# A nanobody against the UPF0102 protein Apre_1291

Our target is Apre_1291, a UPF0102 protein from the Terrabacteria group. The site spans one face of a helix, the loop and strand that follow it, and some neighbouring loops.

Here is the target: MTYKKEFGDYGENLVEGYLKDKSYEILARNYRKPFGEIDIVAKLSDMIVFVEVKTRKNANFASPAEAVTPSKQRKVIQASQAFLIENNMTDMLMRFDVAEVIADKGEINYIENAF

And here is our starting nanobody: QVQLQESGGGLVQAGGSLRLSCAASGYDNSNSLMAWYRQAPGKEREFVAAISSIGITKYADSVKGRFTISRDNAKNTVYLQMNSLKPEDTAVYYCAALVLGGGIFYNYWGQGTQVTVSS

Co-folded model of the target and the binder:
């Protein structure tokens, strides 16, 4: 396992714990399609929440909304639609969130409704 | 400003075909998930078919093999080709759009078009 994969896995594990502590149900991790991917899919009440996890070594790179490019946003949206279709959830409310993990401090900057 | 307008409904004999259209305006429909639902009298609205922004489709079991959903993003229009129609397909058919991005979203719905299949 490469350093980048171990680093990314660490960040996603922290965000999963964060979400569970806030009563989210985790539906999927690392949902991948040829055209896009979603780091975490979660549910809160009647809402499906798609979470993009950005893991940084330190705060000098902190800008999660600015770090998700329009191209990446399109890929996440396309993958979310596949998830909704495959799971018969096309009539549910949904939200796209960004979780920035500052690995040196184990801190999460969580942005609801990021895009 | 978001508007969905269905057309193409009508009366048809069992075994016949109809093609429904859903024209979208007031937003760029190219990134939306689009769906058809139907509601028969005295029944709850039920899912018929969905198509993603890149053409991934899903159908209710009751219509698989008979109905085909498609989209033409240049025209902001979604279609439902309905073949081998049965009296059980009689319903008001609604077009719906799940508009993604820029906040919390709800489904947008058209006003519906009546399909009546006589035996």
């Amino acid at each position: 396992m490469t350093y980048k994969k171990e680093f990314g896995d660490y960040g996603e594990n922290l965000v999963e714990g964060y979400l569970k502590d806030k009563s989210y149900e985790i539906l999927a991790r690392n949902y991948r399609k040829p055209f896009g991917e979603i780091d975490i899919v979660a549910k809160l009440s009647d809402m499906i929440v798609f979470v993009e996890v950005k893991t940084r070594k330190n705060a000098n790179f902190a800008s999660p909304a600015e770090a998700v490019t329009p191209s990446k946003q399109r890929k996440v949206i396309q993958a979310s639609q596949a998830f909704l279709i495959e799971n018969n959830m096309t009539d549910m409310l949904m939200r796209f969130d960004v979780a920035e993990v500052i690995a040196d401090k184990g801190e999460i900057n969580y942005i609801e409704n990021a895009f | 400003q978001v508007q969905l307008q269905e057309s193409g409904g009508g009366l048809v004999q069992a075994g016949g075909s109809l093609r429904l259209s859903c024209a979208a305006s007031g937003y760029d429909n190219s990134n939306s998930l689009m769906a058809w639902y139907r509601q028969a009298p005295g029944k709850e609205r039920e899912f018929v078919a969905a198509i993603s922004s890149i053409g991934i489709t899903k159908y209710a079991d009751s219509v698989k093999g008979r109905f085909t959903i498609s989209r033409d993003n240049a025209k902001n229009t979604v279609y439902l080709q309905m073949n081998s129609l049965k009296p059980e397909d009689t319903a008001v058919y609604y077009c719906a759009a799940l508009v993604l991005g820029g906040g919390i979203f709800y489904n947008y719905w058209g006003q519906g078009t009546q399909v009546t299949v006589s035996s």

Numbering is sequential along each chain, with no antibody scheme. However plausible they look, all the structures and binding effects here are computed, not measured. At each step we make one or two replacements in the binder and compare the variant with the parent sequence, our best design so far.

## CDR3 and the target's strand and loops

We begin with p.Gly103Asn, at a glycine that only grazes target Asn113 and Phe115. This replacement is predicted to strengthen binding. The asparagine rests against target Asn113 and hydrogen-bonds to its backbone, probably supplying a grip that glycine, with no side chain, cannot. We carry it forward.

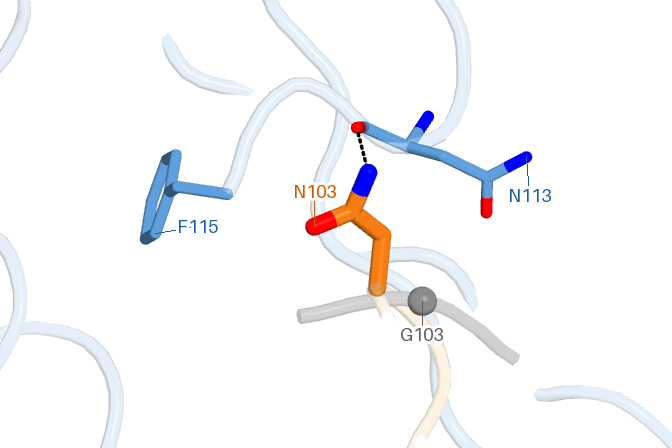
Here is p.Gly103Asn by target Asn113 and Phe115, with the old residue gray, the new one orange and target residues blue. In every panel, a dashed line is a polar contact in that particular model; the discussion ignores those that don't recur across predictions.

Next is p.Leu98Phe, where the leucine brushes target Leu84 and Met92. There is reason to expect weaker binding. The ring reaches target Thr90, Asp91 and Met94, but binder Lys58 and Asn107 each lose a hydrogen bond to the target backbone. Making room for a rigid ring may strain the fit.

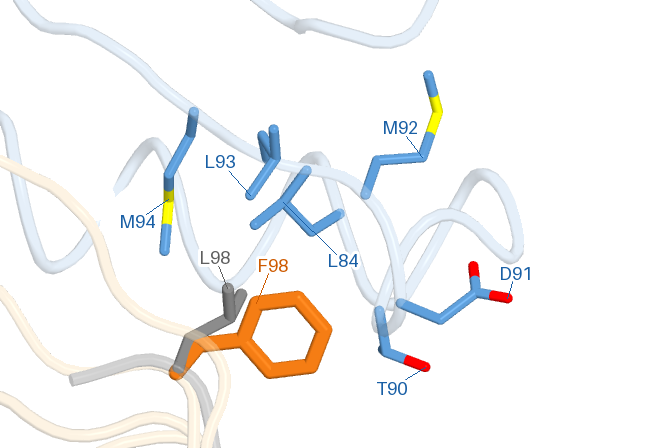
We see p.Leu98Phe among target Leu84, Thr90, Asp91 and Met94.

## CDR2 at the end of the helix

Binder Lys58 lies against target Ile85 and hydrogen-bonds to Asn88 and the backbone of Glu86. With p.Lys58Pro, predicted binding comes out far weaker than for the parent sequence. No reliable complex emerges. Proline cannot make those bonds, and it may also distort the binder's strand.

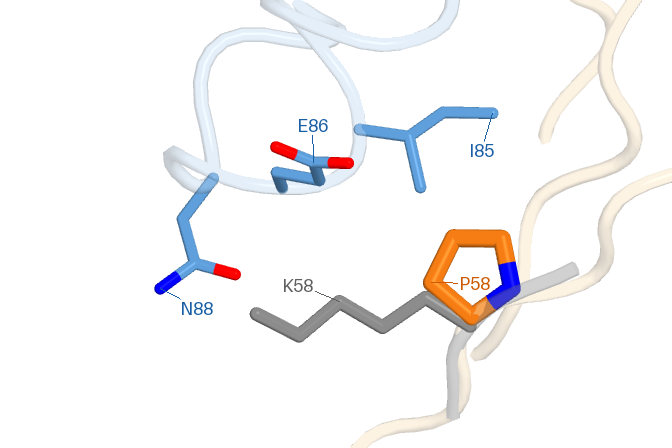
The p.Lys58Pro variant is overlaid on the parent pose by target Ile85, Glu86 and Asn88.

If we exchange that same lysine through p.Lys58Ile, the binder is expected to bind much worse. It shifts, bringing the isoleucine to target Phe35 and Ala82, while binder Leu33 and Tyr37 lose their hold on target Thr90. Hydrophobic contact alone seems a poor substitute for lysine's polar tip.

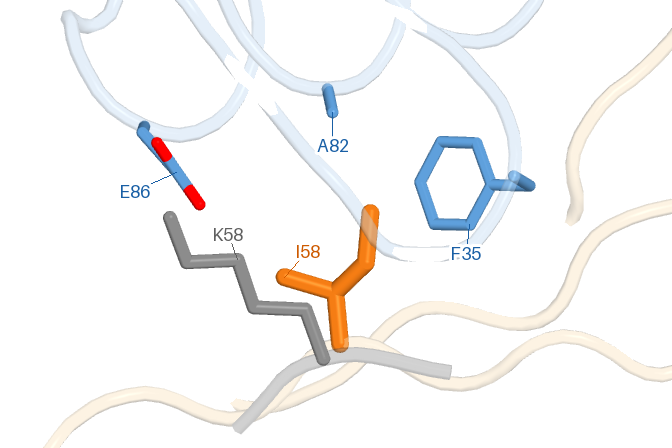
Target Phe35, Ala82 and Glu86 surround p.Lys58Ile, with the old binder overlaid on the new pose.

## Across the strand and helix

Now take p.Phe105Arg + p.Tyr106Trp. The phenylalanine touches target Ile77, Met94 and Phe96 and pairs backbone to backbone with Met94, while the tyrosine skims target Leu93. Together, these replacements weaken modelled binding. The arginine sits against target Leu93, and the tryptophan meets Thr90 and Asp91, bonding to the Thr90 backbone. Those contacts apparently fail to repay the lost strand pairing and hydrophobic packing.

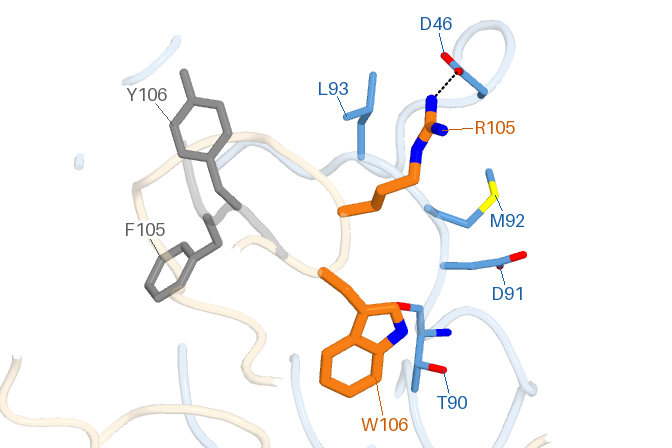
We see p.Phe105Arg + p.Tyr106Trp near target Thr90, Asp91 and Leu93, with the old binder overlaid on the new pose.

In p.Ile54Lys + p.Phe105Ile, we change that phenylalanine along with an isoleucine resting on target Phe35 and Gln78. We have reason to expect much weaker binding. The binder finds no dependable placement, so contacts cannot tell us which replacement is responsible.

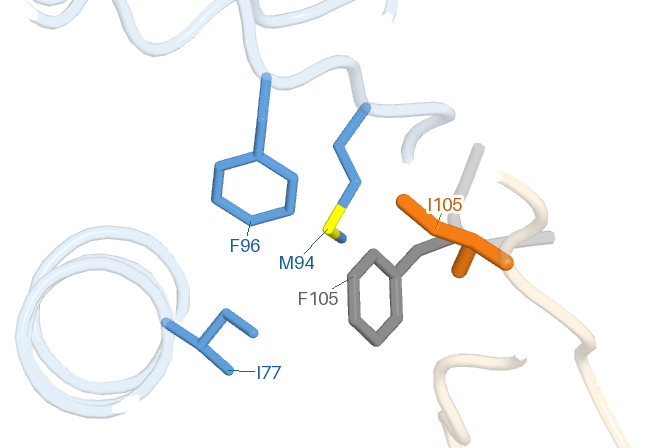
This view shows p.Phe105Ile with target Ile77, Met94 and Phe96.

Our next step is p.Leu33Tyr + p.Ile54Asp. The CDR1 leucine nestles among target Gln81, Leu84, Ile85 and Thr90, and the isoleucine meets Phe35 and Gln78. Computed binding comes out far below that of the parent sequence, with no trustworthy pose. Crowding by tyrosine, the cost of burying aspartate, or both could be responsible.

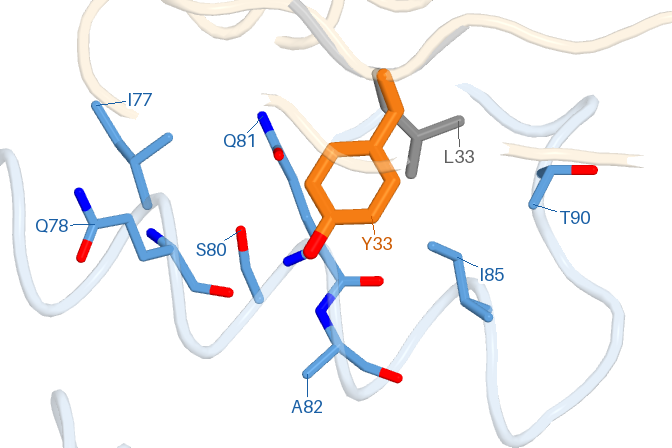
Here p.Leu33Tyr is overlaid on the parent pose near target Gln81, Ile85 and Thr90.

## CDR2 and CDR3 around the rim

Return to binder Lys58, with its contacts to target Ile85, Glu86 and Asn88. Given p.Lys58His, the binder is predicted to bind far worse. Its position on the target becomes uncertain. Histidine is polar, but shorter and mostly uncharged, so lysine's reach and charge may both matter.

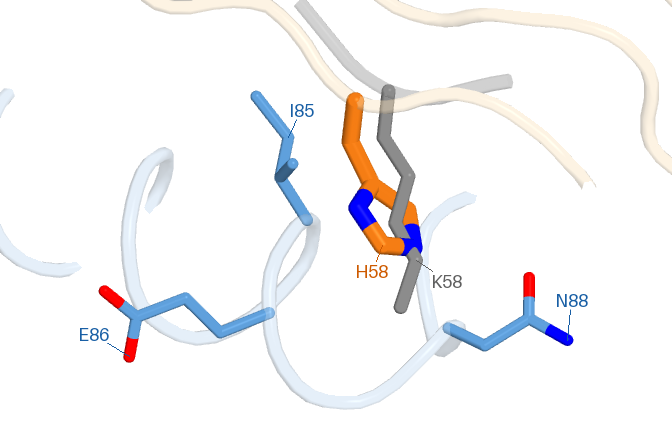
Target Ile85, Glu86 and Asn88 are drawn around p.Lys58His.

Nearby, p.Ile56Trp replaces an isoleucine that leans on target Phe35. This is predicted to weaken binding greatly. Tryptophan keeps that contact and adds target Ala82, Ile85 and Glu86, yet the hydrogen bonds from binder Lys58 to target Asn88 and from binder Phe105 to target Met94 disappear. Its bulk may lever the binder out of alignment.

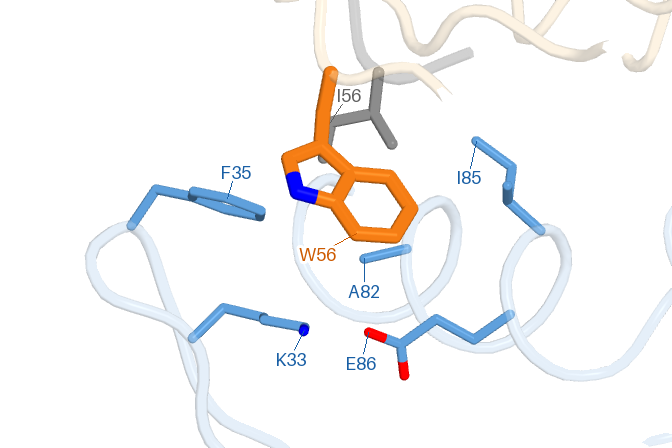
We see p.Ile56Trp beside target Phe35, Ala82, Ile85 and Glu86.

Over in CDR3, binder Ile104 touches target Asn113. There is reason to expect that p.Ile104Trp makes binding weaker. Tryptophan keeps the same partner, but neighbouring binder Phe105 loses its backbone bond to target Met94. The larger ring may disturb the loop's pairing with the strand.

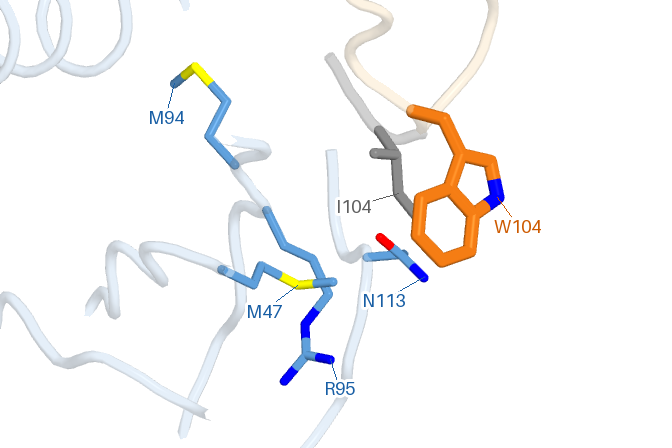
Here is p.Ile104Trp with target Met47, Met94, Arg95 and Asn113.

Back at the isoleucine against target Phe35, we try p.Ile56Phe. Modelled binding comes out weaker than for the parent sequence. The ring leaves target Phe35 for Ala82, Ile85 and Glu86, and the backbone bond to Met94 is lost again. Both aromatics seem to gain helix contact at the strand's expense.

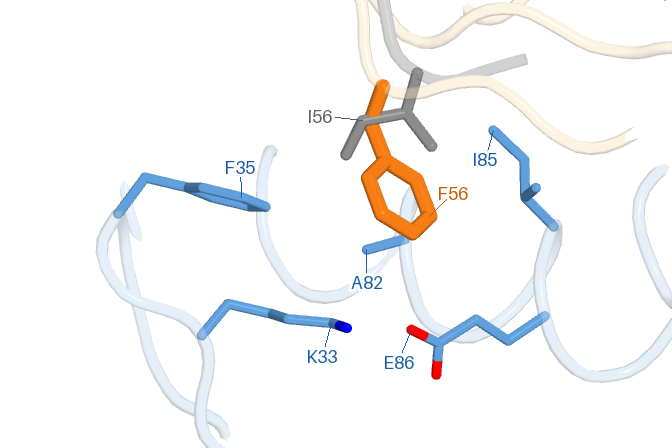
Target Phe35, Ala82, Ile85 and Glu86 frame p.Ile56Phe.

Binder Ala50 sits against target Ile85. If the binder is given p.Ala50Asp, it is expected to bind much worse. We get no convincing complex to inspect, but a carboxylate pressed against a hydrophobic side chain would presumably shed water without gaining a polar partner.

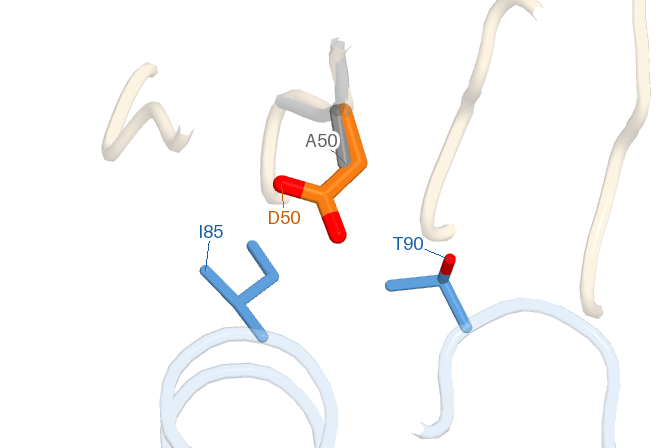
The p.Ala50Asp variant is overlaid on the parent pose by target Ile85 and Thr90.

## The base of CDR3

Consider p.Leu98Met + p.Asn107Pro. The leucine lightly touches target Leu84 and Met92, while the asparagine contacts target Asp91 and bonds to the backbones of Asp91 and Met92. The pair strengthens predicted binding. Methionine reaches target Met94, and both the proline and binder Trp109 rest on Asp91, although binder Phe105 leaves target Ile77.

Flexible methionine may fit where phenylalanine did not, and proline may steady the loop enough to offset the lost hydrogen bonds. We cannot divide the credit, and both join the parent sequence.

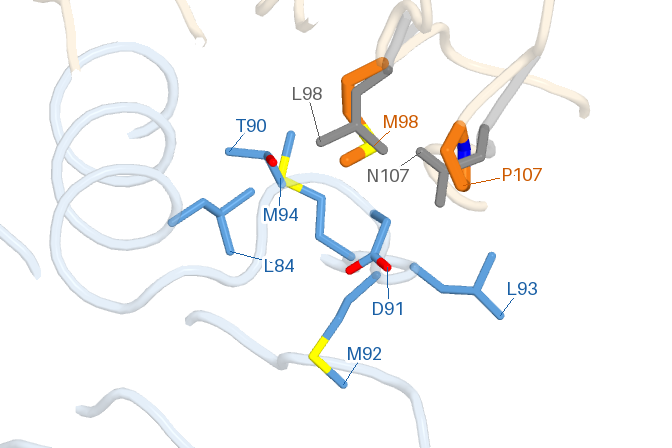
We see p.Leu98Met + p.Asn107Pro near target Leu84, Asp91, Met92 and Met94.

## The helix face and its neighbours

With p.Ile56Leu, we revisit the contact on target Phe35. We can expect binding to be about the same. Leucine keeps that contact and adds target Ala82, suggesting that a similarly sized aliphatic side chain is tolerated. The parent sequence keeps its isoleucine.

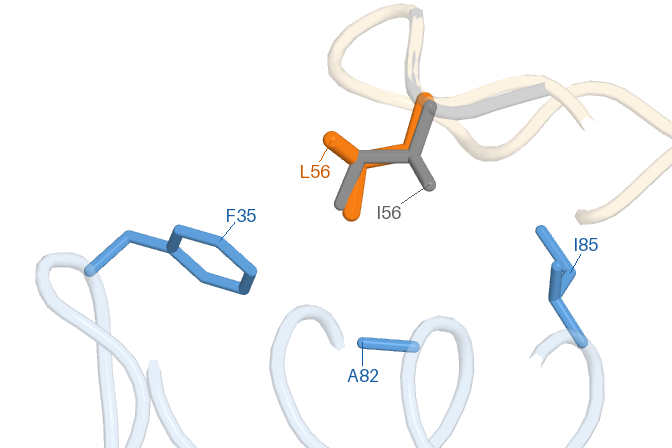
Here is p.Ile56Leu beside target Phe35, Ala82 and Ile85.

Next, p.Ala50Leu + p.Lys58Trp changes two residues on target Ile85, including the lysine bonded to Glu86 and Asn88. Predicted binding comes out far weaker than for the parent sequence. The binder shifts: leucine meets target Phe35, Ala82 and Ile85, and tryptophan meets target Lys33, Pro34 and Glu86. Binder Asn31 and Leu33 lose contacts, so the added bulk probably displaces CDR1.

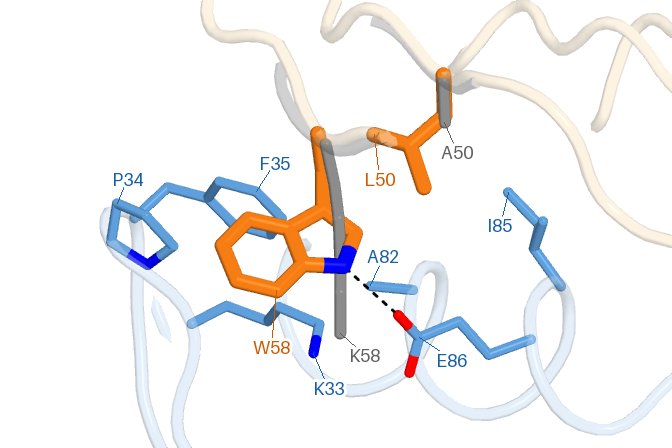
Target Lys33, Phe35, Ile85 and Glu86 flank p.Ala50Leu + p.Lys58Trp, with the old binder overlaid on the new pose.

We now apply p.Ile54Lys + p.Phe105Ile to the current parent sequence, where the isoleucine touches target Phe35 and Gln78, and the phenylalanine Met94 and Phe96. This variant is predicted to bind worse. This time a pose holds, and both new residues keep those partners, including the backbone bond to target Met94. The contacts alone do not explain the decline.

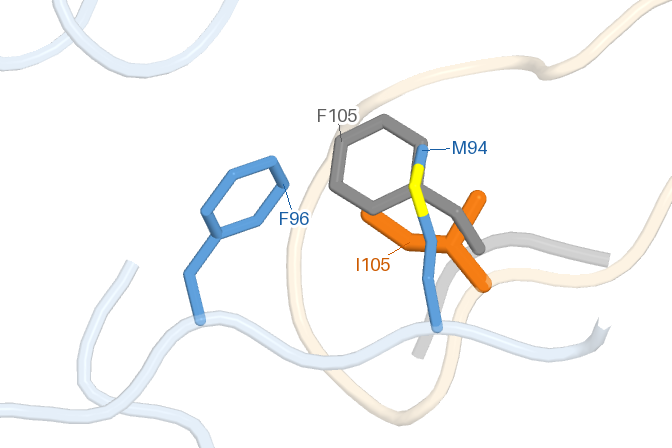
This view shows p.Phe105Ile against target Met94 and Phe96.

In p.Ile51Phe + p.Lys58Met, we replace an isoleucine that grazes target Ile85 and the lysine that holds the helix end. The pair is predicted to weaken binding sharply, and no credible pose results. Methionine lacks lysine's charged tip, which fits the other variants there, though the phenylalanine may contribute too.

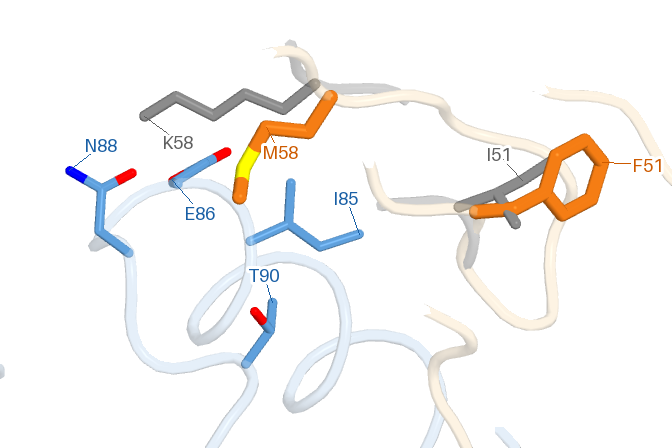
Here p.Ile51Phe + p.Lys58Met is overlaid on the parent pose near target Ile85, Glu86 and Asn88.

Then comes p.Ser52Arg + p.Ser53Val. Binder Ser52 skims target Gln81 and Ile85, while binder Ser53 hydrogen-bonds to that glutamine through both backbone and side chain. There is reason to expect far weaker binding. The complex cannot be modelled reliably. Arginine may crowd the helix, and valine removes a bonding hydroxyl, but we cannot separate their effects.

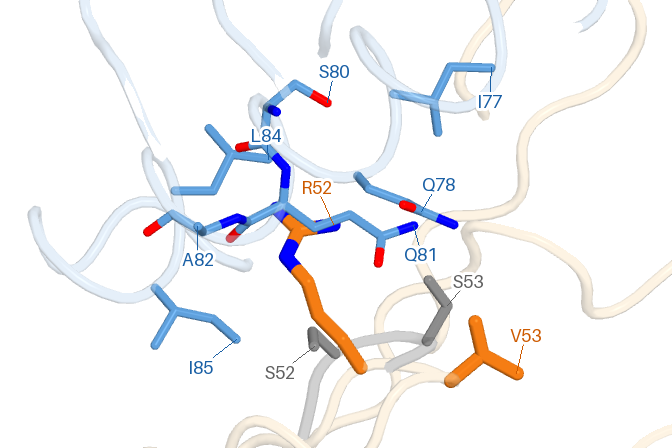
The p.Ser52Arg + p.Ser53Val variant is overlaid on the parent pose by target Gln78, Gln81 and Ile85.

## CDR1

Binder Asn29 has no consistent contact with the target. With p.Asn29Phe, computed binding comes out stronger than for the parent sequence. The phenylalanine has no steady partner on the target either. Elsewhere, binder Ile104 gains target Leu93, and binder Met98 loses target Met94. These contacts offer no clear explanation, though an effect on loop shape is possible. We keep the replacement.

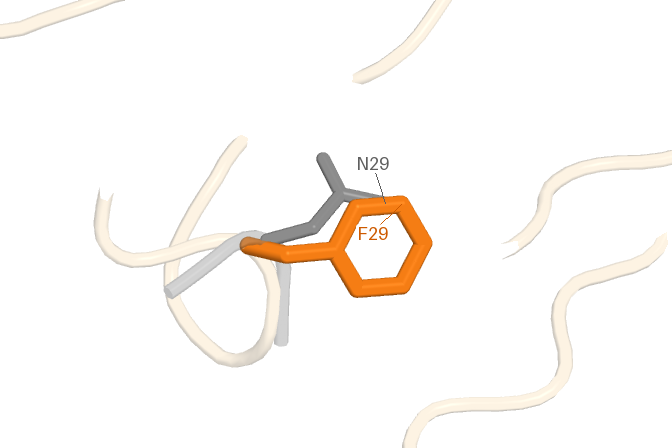
We see p.Asn29Phe, with no target residue near enough to draw.

## The whole interface

The best design in our series carries p.Asn29Phe + p.Leu98Met + p.Gly103Asn + p.Asn107Pro. It is predicted to bind far better than the start, and its interface is modelled with confidence.

Here is its sequence: QVQLQESGGGLVQAGGSLRLSCAASGYDFSNSLMAWYRQAPGKEREFVAAISSIGITKYADSVKGRFTISRDNAKNTVYLQMNSLKPEDTAVYYCAAMVLGGNIFYPYWGQGTQVTVSS

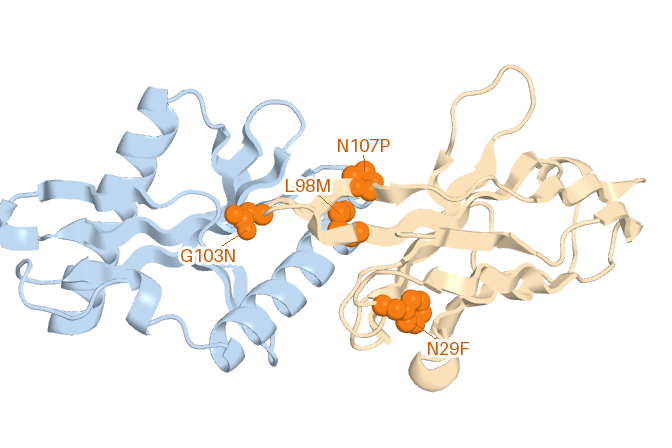
The whole complex has the target in pale blue, the binder in pale orange, and side chains that differ from the start as orange spheres.

So what does this target want? Along its helix, the predictions favor compact hydrophobic side chains: binder Leu33 and Ala50 on target Ile85, and binder Ile54 and Ile56 on target Phe35, with leucine about as good at position 56. Hydrogen bonds surround this patch. Binder Asn31 and Ser53 hold target Gln81, binder Tyr37 holds target Thr90 and Asp91, and binder Lys58 reaches target Glu86 and Asn88. Every variant lacking that lysine is predicted to bind far worse.

In CDR3, the predictions favor keeping Phe105 against target Met94 and Phe96, with its backbone paired to the strand, and Ile104 against target Met47 and Leu93. They also favor asparagine at binder position 103 beside target Asn113, and binder Met98 together with Pro107, the proline resting on target Asp91. Away from the interface, they prefer phenylalanine at binder position 29.

What they disfavor is a negative charge at binder position 50, and the aromatic rings we tried at positions 56, 98 and 104. A large ring may touch more of this target, but the predictions favor side chains that fit without disturbing the hydrogen bonds at the helix end and along the strand.